The target was molybdopterin-guanine dinucleotide biosynthesis protein B from Bacillaceae, possibly represented by a single domain. The site lay near its C-terminus, where acidic loops and a short strand adjoin a helix bearing aromatic and lysine side chains. The binder was a nanobody (VHH), and numbering is sequential along each chain rather than following an antibody scheme. All structures and binding outcomes described here are computational estimates, and none has been measured.

Target sequence: MTKVIQVVGYKNTGKTTMMEWFVNYFIQKGYRVGTIKHDGHEFEMDHEDTDTWRHTKAGAHVTAISSRQKSAIVKQQPMSLEEMIQQMDQDVDLIFVEGFKKADFPKIVMLKERQELSFLQSLTNVVACITWFSDCLWEGETFSIEEKQKVCYFLNKNVIQKGGH

Starting nanobody sequence: EVQLVESGGGLVQAGGSLRLSCAASGSTSFDGRLRWYRQAPGKQRELVASIDSLGRTAYVDSVKGRFTISRDNAENTLYLQMNSLKPEDTAVYYCWDRDLSLPNGQYWGQGTQVTVSS

Structure prediction before any mutation:
């Protein structure tokens, strides 16, 4: 059963860096790892002027490419978080999600300033927060931004393996 | 097995000082976040101070400037220096250790009584 962990927080709180640490750590533990990112803006995964870029610009609703080592499918329609997870769950053991703050999966919350502690009240299923500041008295699990290895260890032992016995 | 043992409590007059210690025995590394809690008679247990693995500290407002949490990683010991004690600081003080090597690994000491007389 594929496990899903979210990383949420305001801009510039270190979400992407933390995502990189999680992916790297769990790959080294032997997990197959996927990632999902919420982007509120237009994005481009393809290089300008490639053949597939040209297919898309000509109006293709779905464009696919395959090579010896990788493949990609790009759809010109939105996909829900649950749909993306379902498409990935046969290929991976873990999925780390950057964003989608209103979803109800276990969350690591990045906090840069003390005033952002109120953000925790708007979230569900918070398993830990990671802070840039030192005077955090939130009684849930708390780590410093400088404790990335300990956060990974915590996730492995307390969130990912907890349900697996 | 892990046991946390607090010491240094006692009776002290208002304005006095006490230093609490918490020592771990057993296999814990004592390397994660550590906290002091207290529970006054008839009240819920409350967080007093926290110190992370990097030595960064946090305090509740009622003790800021009077209490200092510290740790000695070489001796696996947690301290709480309590200065300018007030009668409202009277409580049983507990140390708390988060052991990240175990699922839900956290340990509480049995507590040490601090009584501040007016």
């Amino acid at each position: 059963m594929t496990k899903v962990i979210q990383v949420v927080g305001y801009k510039n709180t270190g979400k992407t860096t933390m995502m990189e640490w999680f992916v790297n750590y769990f790959i080294q533990k032997g997990y197959r790892v996927g990632t999902i990112k919420h982007d509120g803006h237009e994005f481009e995964m393809d290089h300008e002027d490639t053949d597939t870029w040209r297919h898309t610009k000509a109006g293709a609703h779905v464009t696919a490419i395959s090579s010896r080592q990788k493949s990609a499918i790009v759809k010109q329609q939105p996909m829900s978080l649950e749909e993306m997870i379902q498409q990935m769950d046969q290929d991976v053991d873990l999925i780390f999600v950057e964003g989608f703050k209103k979803a109800d999966f276990p969350k690591i919350v990045m906090l840069k300033e003390r005033q952002e502690l109120s953000f925790l009240q708007s979230l569900t299923n918070v398993v830990a927060c990671i802070t840039w500041f030192s005077d955090c008295l939130w009684e849930g699990e708390t780590f410093s931004i400088e404790e990335k290895q300990k956060v990974c260890y915590f996730l492995n032992k307390n969130v990912i393996q907890k349900g697996g016995h | 097995e892990v046991q946390l043992v607090e010491s240094g409590g006692g009776l002290v007059q208002a304005g006095g000082s006490l230093r609490l210690s918490c020592a771990a025995s057993g296999s814990t590394s004592f390397d994660g976040r550590l906290r002091w809690y207290r529970q006054a008679p008839g009240k819920q247990r409350e967080l007093v101070a926290s110190i992370d693995s990097l030595g960064r500290t946090a305090y509740v407002d009622s003790v800021k400037g009077r209490f200092t949490i510290s740790r000695d990683n070489a001796e696996n010991t947690l301290y709480l220096q309590m200065n300018s004690l007030k009668p409202e600081d009277t409580a049983v003080y507990y140390c708390w250790d988060r052991d990240l090597s175990l699922p839900n690994g956290q340990y509480w000491g049995q507590g040490t009584q601090v009584t501040v007389s007016s």

In the starting model, CDR1 of the binder reached the target's backbone from Glu139 to Thr142 through Arg33 and Arg35, while its Asp31 formed a salt bridge with target Lys150. CDR2 lay along target Ser134, Asp135, Glu146 and Glu147, and framework residues helped cover target Leu137. In CDR3, Arg98 paired with target Glu141, and Leu100 rested against a largely aromatic patch. Each trial was built on and compared with the incumbent, the best design up to that point, which was initially the starting sequence.

Trial 1 introduced Leu102Arg into CDR3, and the variant was predicted to bind more weakly. The leucine had only grazed target Asn158, yet with arginine the nanobody could not be placed reliably. So slight a contact does not explain the result, although an added positive charge may have been unwelcome near the target's Lys157 and Lys162. The starting design remained the incumbent.

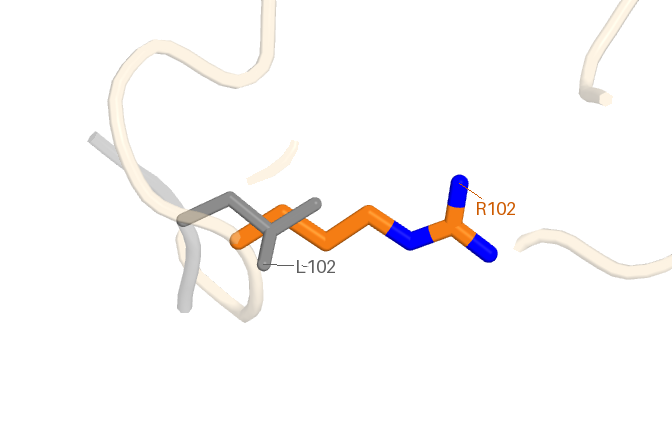
Binder mutation Leu102Arg, with no target residue near enough to be drawn; in the close-ups the old side chain is gray, the new one orange and target residues blue. Each close-up shows one of several predicted models, with close polar atoms joined by dashes; the discussion ignores those that don't recur across predictions.

Trial 2 combined Asp52Tyr/Arg98His/Ser101Asp and gave a design predicted to bind far more weakly, with no dependable binding orientation. Asp52 in CDR2 had sat near the like charge of target Glu147, and Ser101 in CDR3 had brushed target Tyr153 and Lys157. Arg98 had done more, forming a salt bridge with target Glu141 and a hydrogen bond to Asn158. A shorter, mostly neutral histidine would be unlikely to do both, but the effects of the three mutations could not be separated. None was kept.

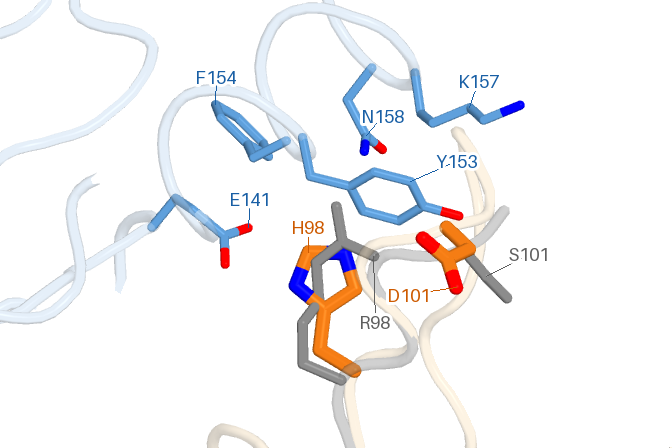
Ser101Asp and Arg98His, overlaid on the earlier design's pose, with target Glu141, Tyr153, Phe154, Lys157 and Asn158.

In trial 3, Arg33Gln/Leu54His/Pro103Asp was predicted to bind much more weakly and was discarded. Arg33 in CDR1 had lain against target Thr142 and hydrogen-bonded to its backbone. Leu54 in CDR2 had covered target Glu146 and Glu147, while Pro103 in CDR3 had made only glancing contact with Lys157 and Asn158. The variant had no well-defined pose, and lost contacts or the removal of a loop-stiffening proline could each have contributed.

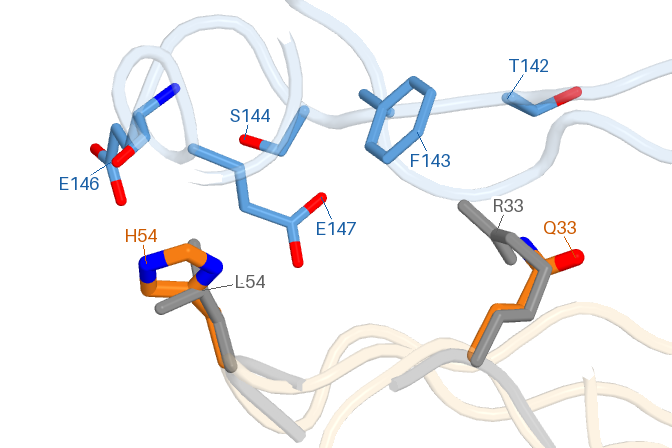
Leu54His and Arg33Gln, overlaid on the earlier design's pose, with target Thr142, Phe143, Ser144, Glu146 and Glu147.

Trial 4 tested Arg33Lys alone, and this variant was predicted to bind far more weakly. Lysine preserved the positive charge, but the complex was no longer modelled with confidence. Positive charge alone therefore seemed insufficient here: the flat guanidinium group of arginine, with its longer reach and multiple hydrogen-bond donors, probably suited the backbone and surface of target Thr142 better than an amine did. Arg33 was retained.

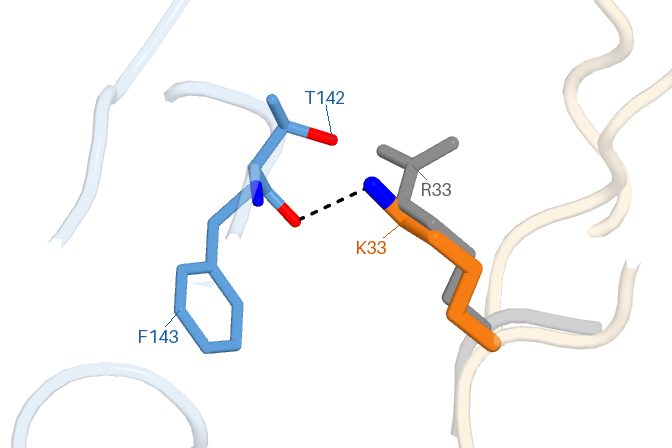
Arg33Lys beside target Thr142 and Phe143.

With Asn104Phe in trial 5, the nanobody was predicted to bind much more weakly. This CDR3 residue had hydrogen-bonded to target Asn158 through its backbone, and no reliable pose survived the mutation. A backbone bond does not require a particular side chain, so the effect was presumably indirect. A bulky, nonpolar ring may have fitted poorly beside target Asn158 and Lys162, or altered the shape of the loop. The incumbent was unchanged.

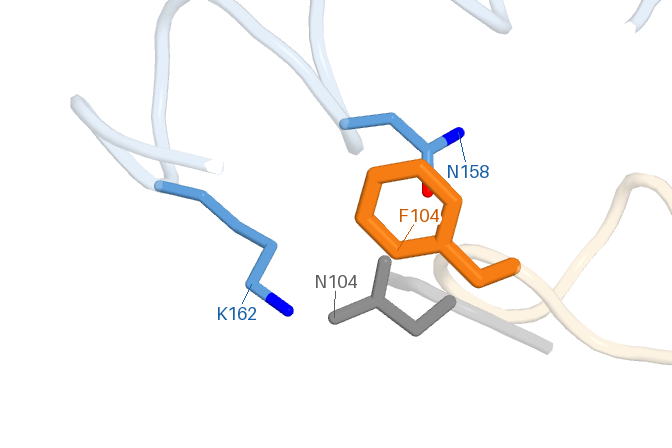
Asn104Phe with target Asn158 and Lys162.

Trial 6 replaced three consecutive CDR3 residues, Leu102Tyr/Pro103Ile/Asn104Ile, and the result was predicted to bind far more weakly. The first two positions had been marginal to the interface, near target Asn158, while the third had supplied the backbone hydrogen bond to it. The variant's placement was uncertain. This agreed with a poor tolerance for hydrophobic residues at position 104, though the added ring and the lost proline were also possible causes. All three mutations were dropped.

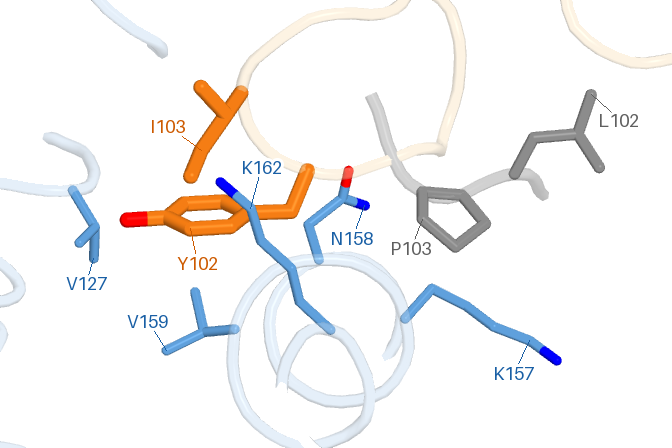
Leu102Tyr and Pro103Ile, overlaid on the earlier design's pose, with target residues including Lys157, Asn158 and Lys162.

Trial 7 made the CDR2 mutation Arg56His, which was predicted to bind more tightly. The arginine had rested on target Ser134 and hydrogen-bonded to Ser144 and the backbone of Phe133. Histidine stayed against Ser134 but exchanged those bonds for one to target Glu146, and the binder's Asp52 settled against target Glu147. The compact ring may have allowed CDR2 to seat more comfortably while still offering a donor to this acidic surface. The variant became the incumbent.

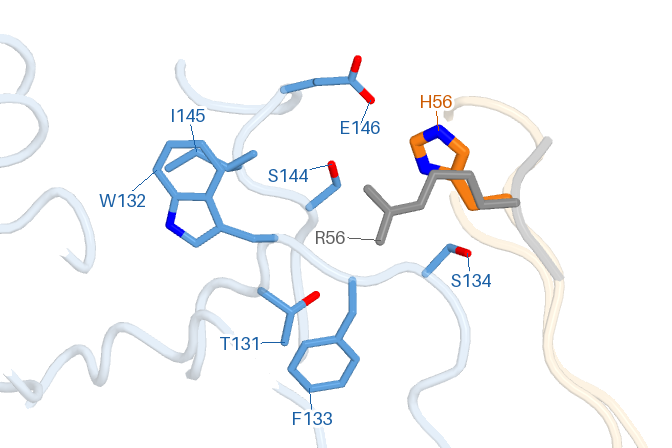
Arg56His with target residues including Phe133, Ser134, Ser144 and Glu146.

In trial 8, the Arg98Pro variant was predicted to bind far more weakly and was set aside. Arg98 had linked two parts of the site, target Glu141 and Asn158, and without it no trustworthy pose emerged. Proline offers neither a charge nor a hydrogen-bond donor, and it also constrains the backbone. Together with trial 2, this suggested a need for arginine's reach and charge, although distortion of CDR3 could not be excluded.

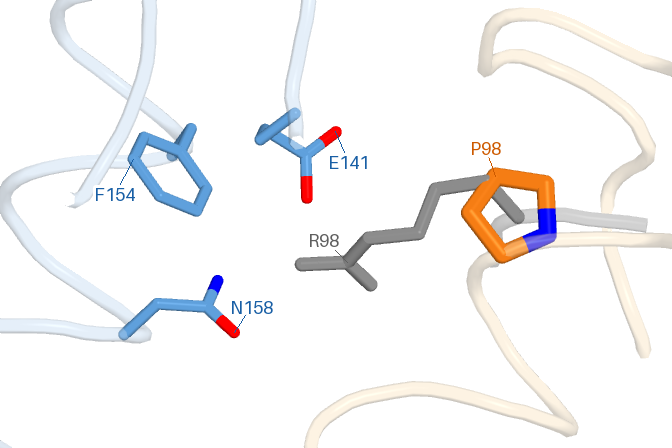
Arg98Pro, overlaid on the earlier design's pose, with target Glu141, Phe154 and Asn158.

Trial 9 examined Asn104Asp, and the design was predicted to bind about as tightly as the incumbent. In the incumbent's model, Asn104 only skimmed target Asn158 and Lys162. Aspartate restored the backbone hydrogen bond to Asn158 and added a salt bridge to Lys162. A small polar residue thus appeared acceptable here, but the new contacts brought no clear gain, perhaps because an exposed ion pair competes with water. The mutation was not adopted in this trial.

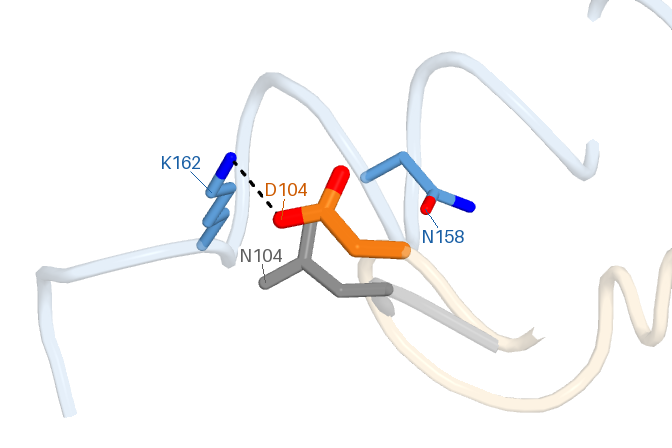
Asn104Asp with target Asn158 and Lys162.

Leu100Ile, the CDR3 mutation of trial 10, gave a nanobody predicted to bind more tightly. Both side chains nestled against target Phe143, Lys150, Tyr153 and Phe154, whose rings and aliphatic lysine stem suit a nonpolar partner. With isoleucine, the backbone at position 100 also hydrogen-bonded to target Asn158, while the binder's Asp52 eased away from its packing against Glu147. Branching nearer the backbone may have positioned the loop better without sacrificing hydrophobic contact. Ile100 joined His56 in the incumbent.

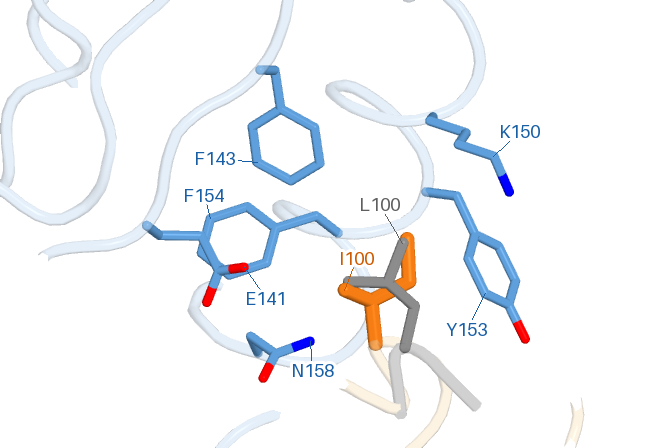
Leu100Ile with target Glu141, Phe143, Lys150, Tyr153, Phe154 and Asn158.

Trial 11 introduced Arg35Ser into CDR1, and the variant was predicted to bind much more weakly. Arg35 had lain along target Glu139 and hydrogen-bonded to the backbone of Glu139 and Gly140. Serine was probably too short to reach that loop and lacked a charge to complement it; the complex could not be modelled reliably. Arg35 stayed in place.

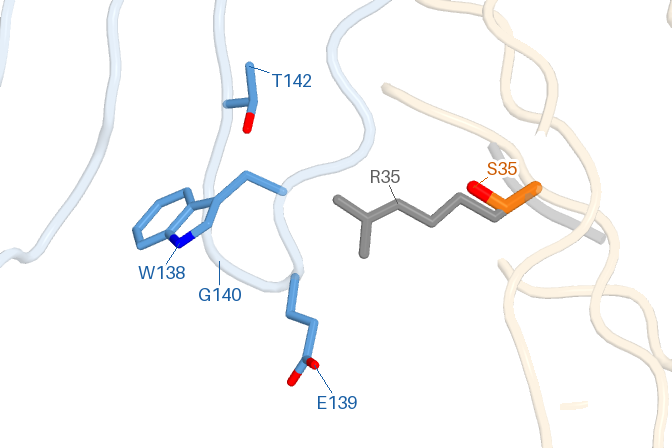
Arg35Ser with target Trp138, Glu139, Gly140 and Thr142.

For trial 12, Ser101His/Asn104Asp/Gln106Lys was introduced into CDR3, and the design was predicted to bind more tightly. His101 leaned on target Tyr153, as the serine had in the incumbent. Asp104 turned a faint contact with target Asn158 into a backbone hydrogen bond and formed a salt bridge with Lys162. Lys106 paired with target Glu141, whereas the glutamine had had no consistent partner. Elsewhere, the binder's Ser53 and Leu102 gained backbone hydrogen bonds to target Glu147 and Asn158, respectively, and Asp52 again pressed against Glu147. Better charge complementarity was a plausible explanation, but no one mutation could be credited, and Asn104Asp alone had made little difference in an earlier background. All three were carried forward.

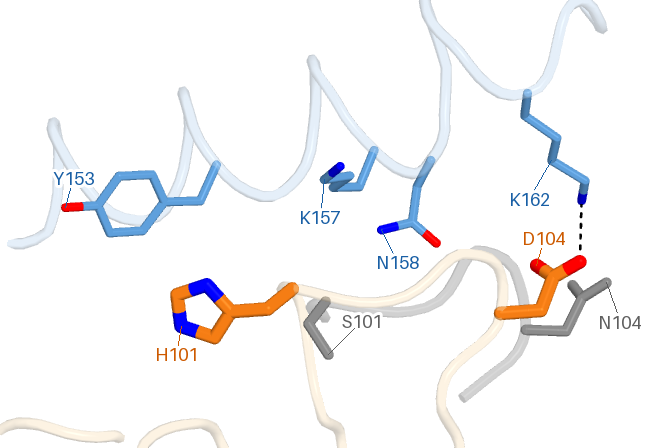
Asn104Asp and Ser101His with target Tyr153, Lys157, Asn158 and Lys162.

Trial 13 paired Thr57Gly/Leu102Ile, yielding a variant predicted to bind more tightly. Position 57 in CDR2 remained on the fringe of target Ser134 and Asp135. Position 102 lost its backbone hydrogen bond to target Asn158 and kept only a light contact. These contacts did not account for the gain, which may have reflected loop conformation and could not be assigned to either mutation. Both entered the incumbent.

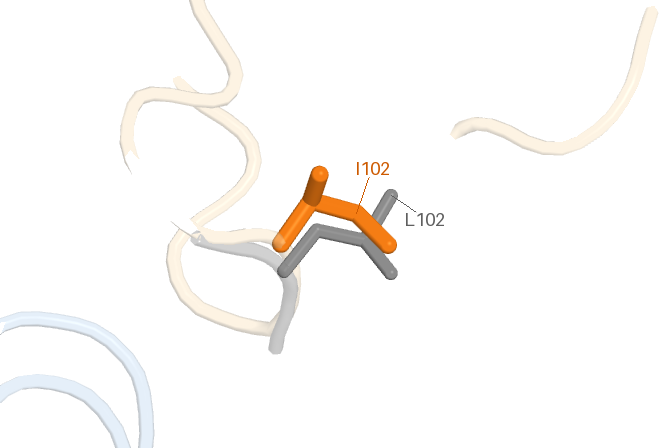
Leu102Ile, with no target residue near enough to be drawn.

In trial 14, Tyr59Asn was predicted to bind with essentially unchanged strength. This CDR2 tyrosine had only brushed target Asp135 and Leu137, and asparagine kept a slight contact with Leu137. The ring apparently contributed little to the interface, and the incumbent was retained with Tyr59.

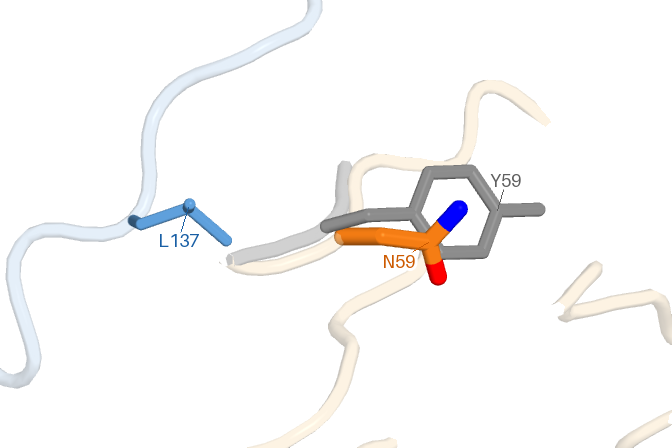
Tyr59Asn beside target Leu137.

Trial 15 placed Ser50Asn/Leu54Arg in CDR2, and the nanobody was predicted to bind far more weakly. Asn50 formed a hydrogen bond to the backbone of target Cys136, where serine had made no lasting contact. Arg54 formed a salt bridge with target Glu146 but gave up the leucine's contact with Glu147. The binder also lost the salt bridge from its Asp31 to target Lys150 and the backbone hydrogen bond from its Ser53 to Glu147. Even though binder Asp52 no longer lay near the like charge of Glu147, the new bonds seemed to have come at the cost of displacing their neighbours. Neither mutation was isolated, and neither was kept.

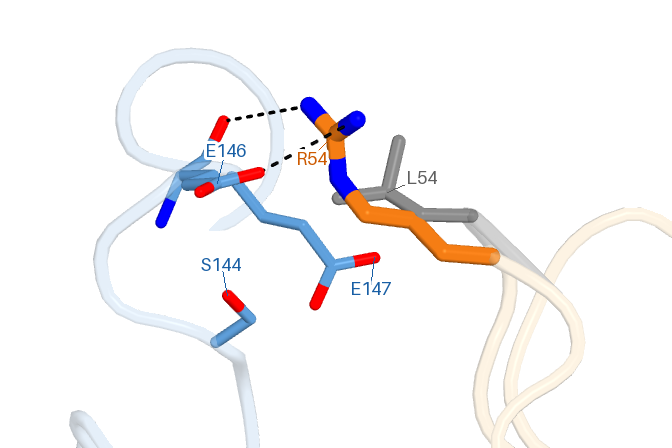
Leu54Arg with target Ser144, Glu146 and Glu147.

The Arg35Gln/Ser53Asn variant of trial 16 was predicted to bind much more weakly and was rejected. In the incumbent, Arg35 hydrogen-bonded to the target backbone at Trp138, Glu139 and Gly140. Ser53 in CDR2 bonded to target Glu147 through both backbone and side chain and lay against Lys150. No convincing pose remained. Trial 11 made the loss of Arg35 a likely cause, although a larger residue at position 53 might also have crowded the interface.

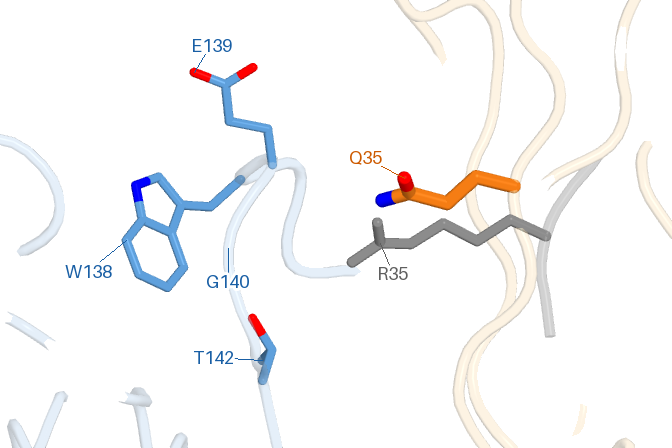
Arg35Gln with target Trp138, Glu139, Gly140 and Thr142.

Trial 17 applied Ser50Asp/Asp52Ser to CDR2, and the design was predicted to bind far more weakly, again without a reliable pose. Ser50 had had no persistent target partner, and Asp52 had sat near the like charge of target Glu147, so the old contacts did not explain the loss. Asp50 may have brought an unfavorable charge toward an acidic surface, or Asp52 may have helped to shape CDR2. The incumbent stood.

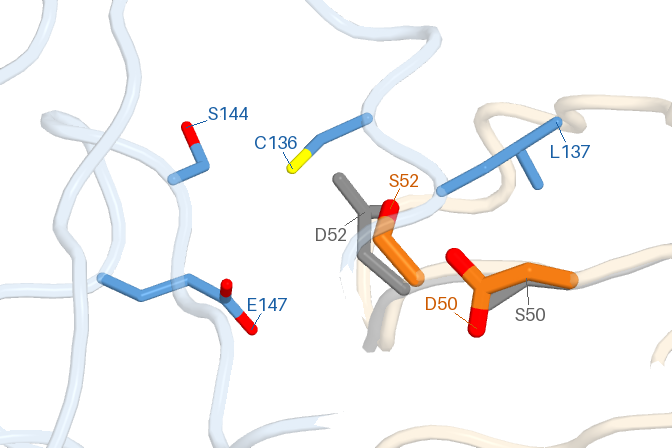
Asp52Ser and Ser50Asp, overlaid on the earlier design's pose, with target Cys136, Leu137, Ser144 and Glu147.

The best design overall came from trial 13 and carried Arg56His/Thr57Gly/Leu100Ile/Ser101His/Leu102Ile/Asn104Asp/Gln106Lys. It was predicted to bind far more tightly than the starting nanobody, and its interface was modelled with confidence. His56 still rested on target Ser134, although its bond to Glu146 was no longer seen. In the binder's framework, Tyr37 hydrogen-bonded to target Glu139, and Lys64 formed a salt bridge with Asp135 despite the nearby like charge of target Arg114.

Final nanobody sequence: EVQLVESGGGLVQAGGSLRLSCAASGSTSFDGRLRWYRQAPGKQRELVASIDSLGHGAYVDSVKGRFTISRDNAENTLYLQMNSLKPEDTAVYYCWDRDIHIPDGKYWGQGTQVTVSS

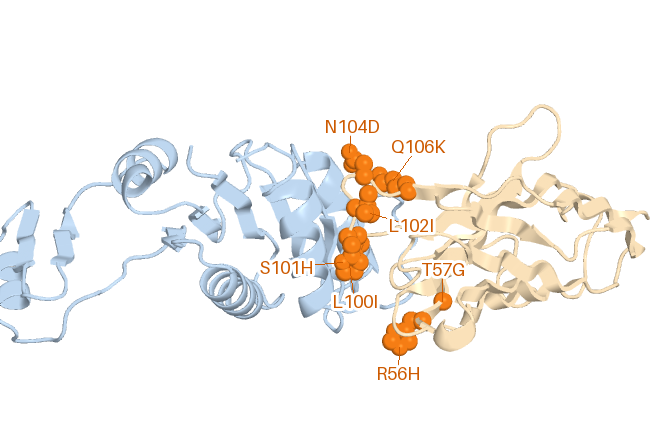
The final complex, with the target in pale blue, the binder in pale orange and the side chains that differ from the start as orange spheres.

Against this target, the predictions favored arginines at binder positions 33, 35 and 98, engaging the target backbone from Trp138 to Thr142 and the side chains of Glu141 and Asn158. They also favored a branched hydrophobic residue at position 100, isoleucine over leucine, against target Phe143, Lys150, Tyr153 and Phe154, and histidine over arginine at position 56 beside target Ser134. The best model retained binder Asp31, Ser53 and Leu54 around target Glu146, Glu147 and Lys150, with Leu47 and Ala58 covering target Leu137. At the edge, a small polar residue suited position 104, and binder Asp104 and Lys106, opposite target Lys162 and Glu141, were favored as part of a set with His101.

The predictions argued against replacing any of those three arginines, even with lysine at position 33, and against a bulky hydrophobic residue at 104 or arginine at 102. They also counselled caution in remodelling binder positions 50 to 54, where every change, each made alongside others, accompanied a large loss in predicted binding, even when it added a salt bridge or removed an apparent charge repulsion.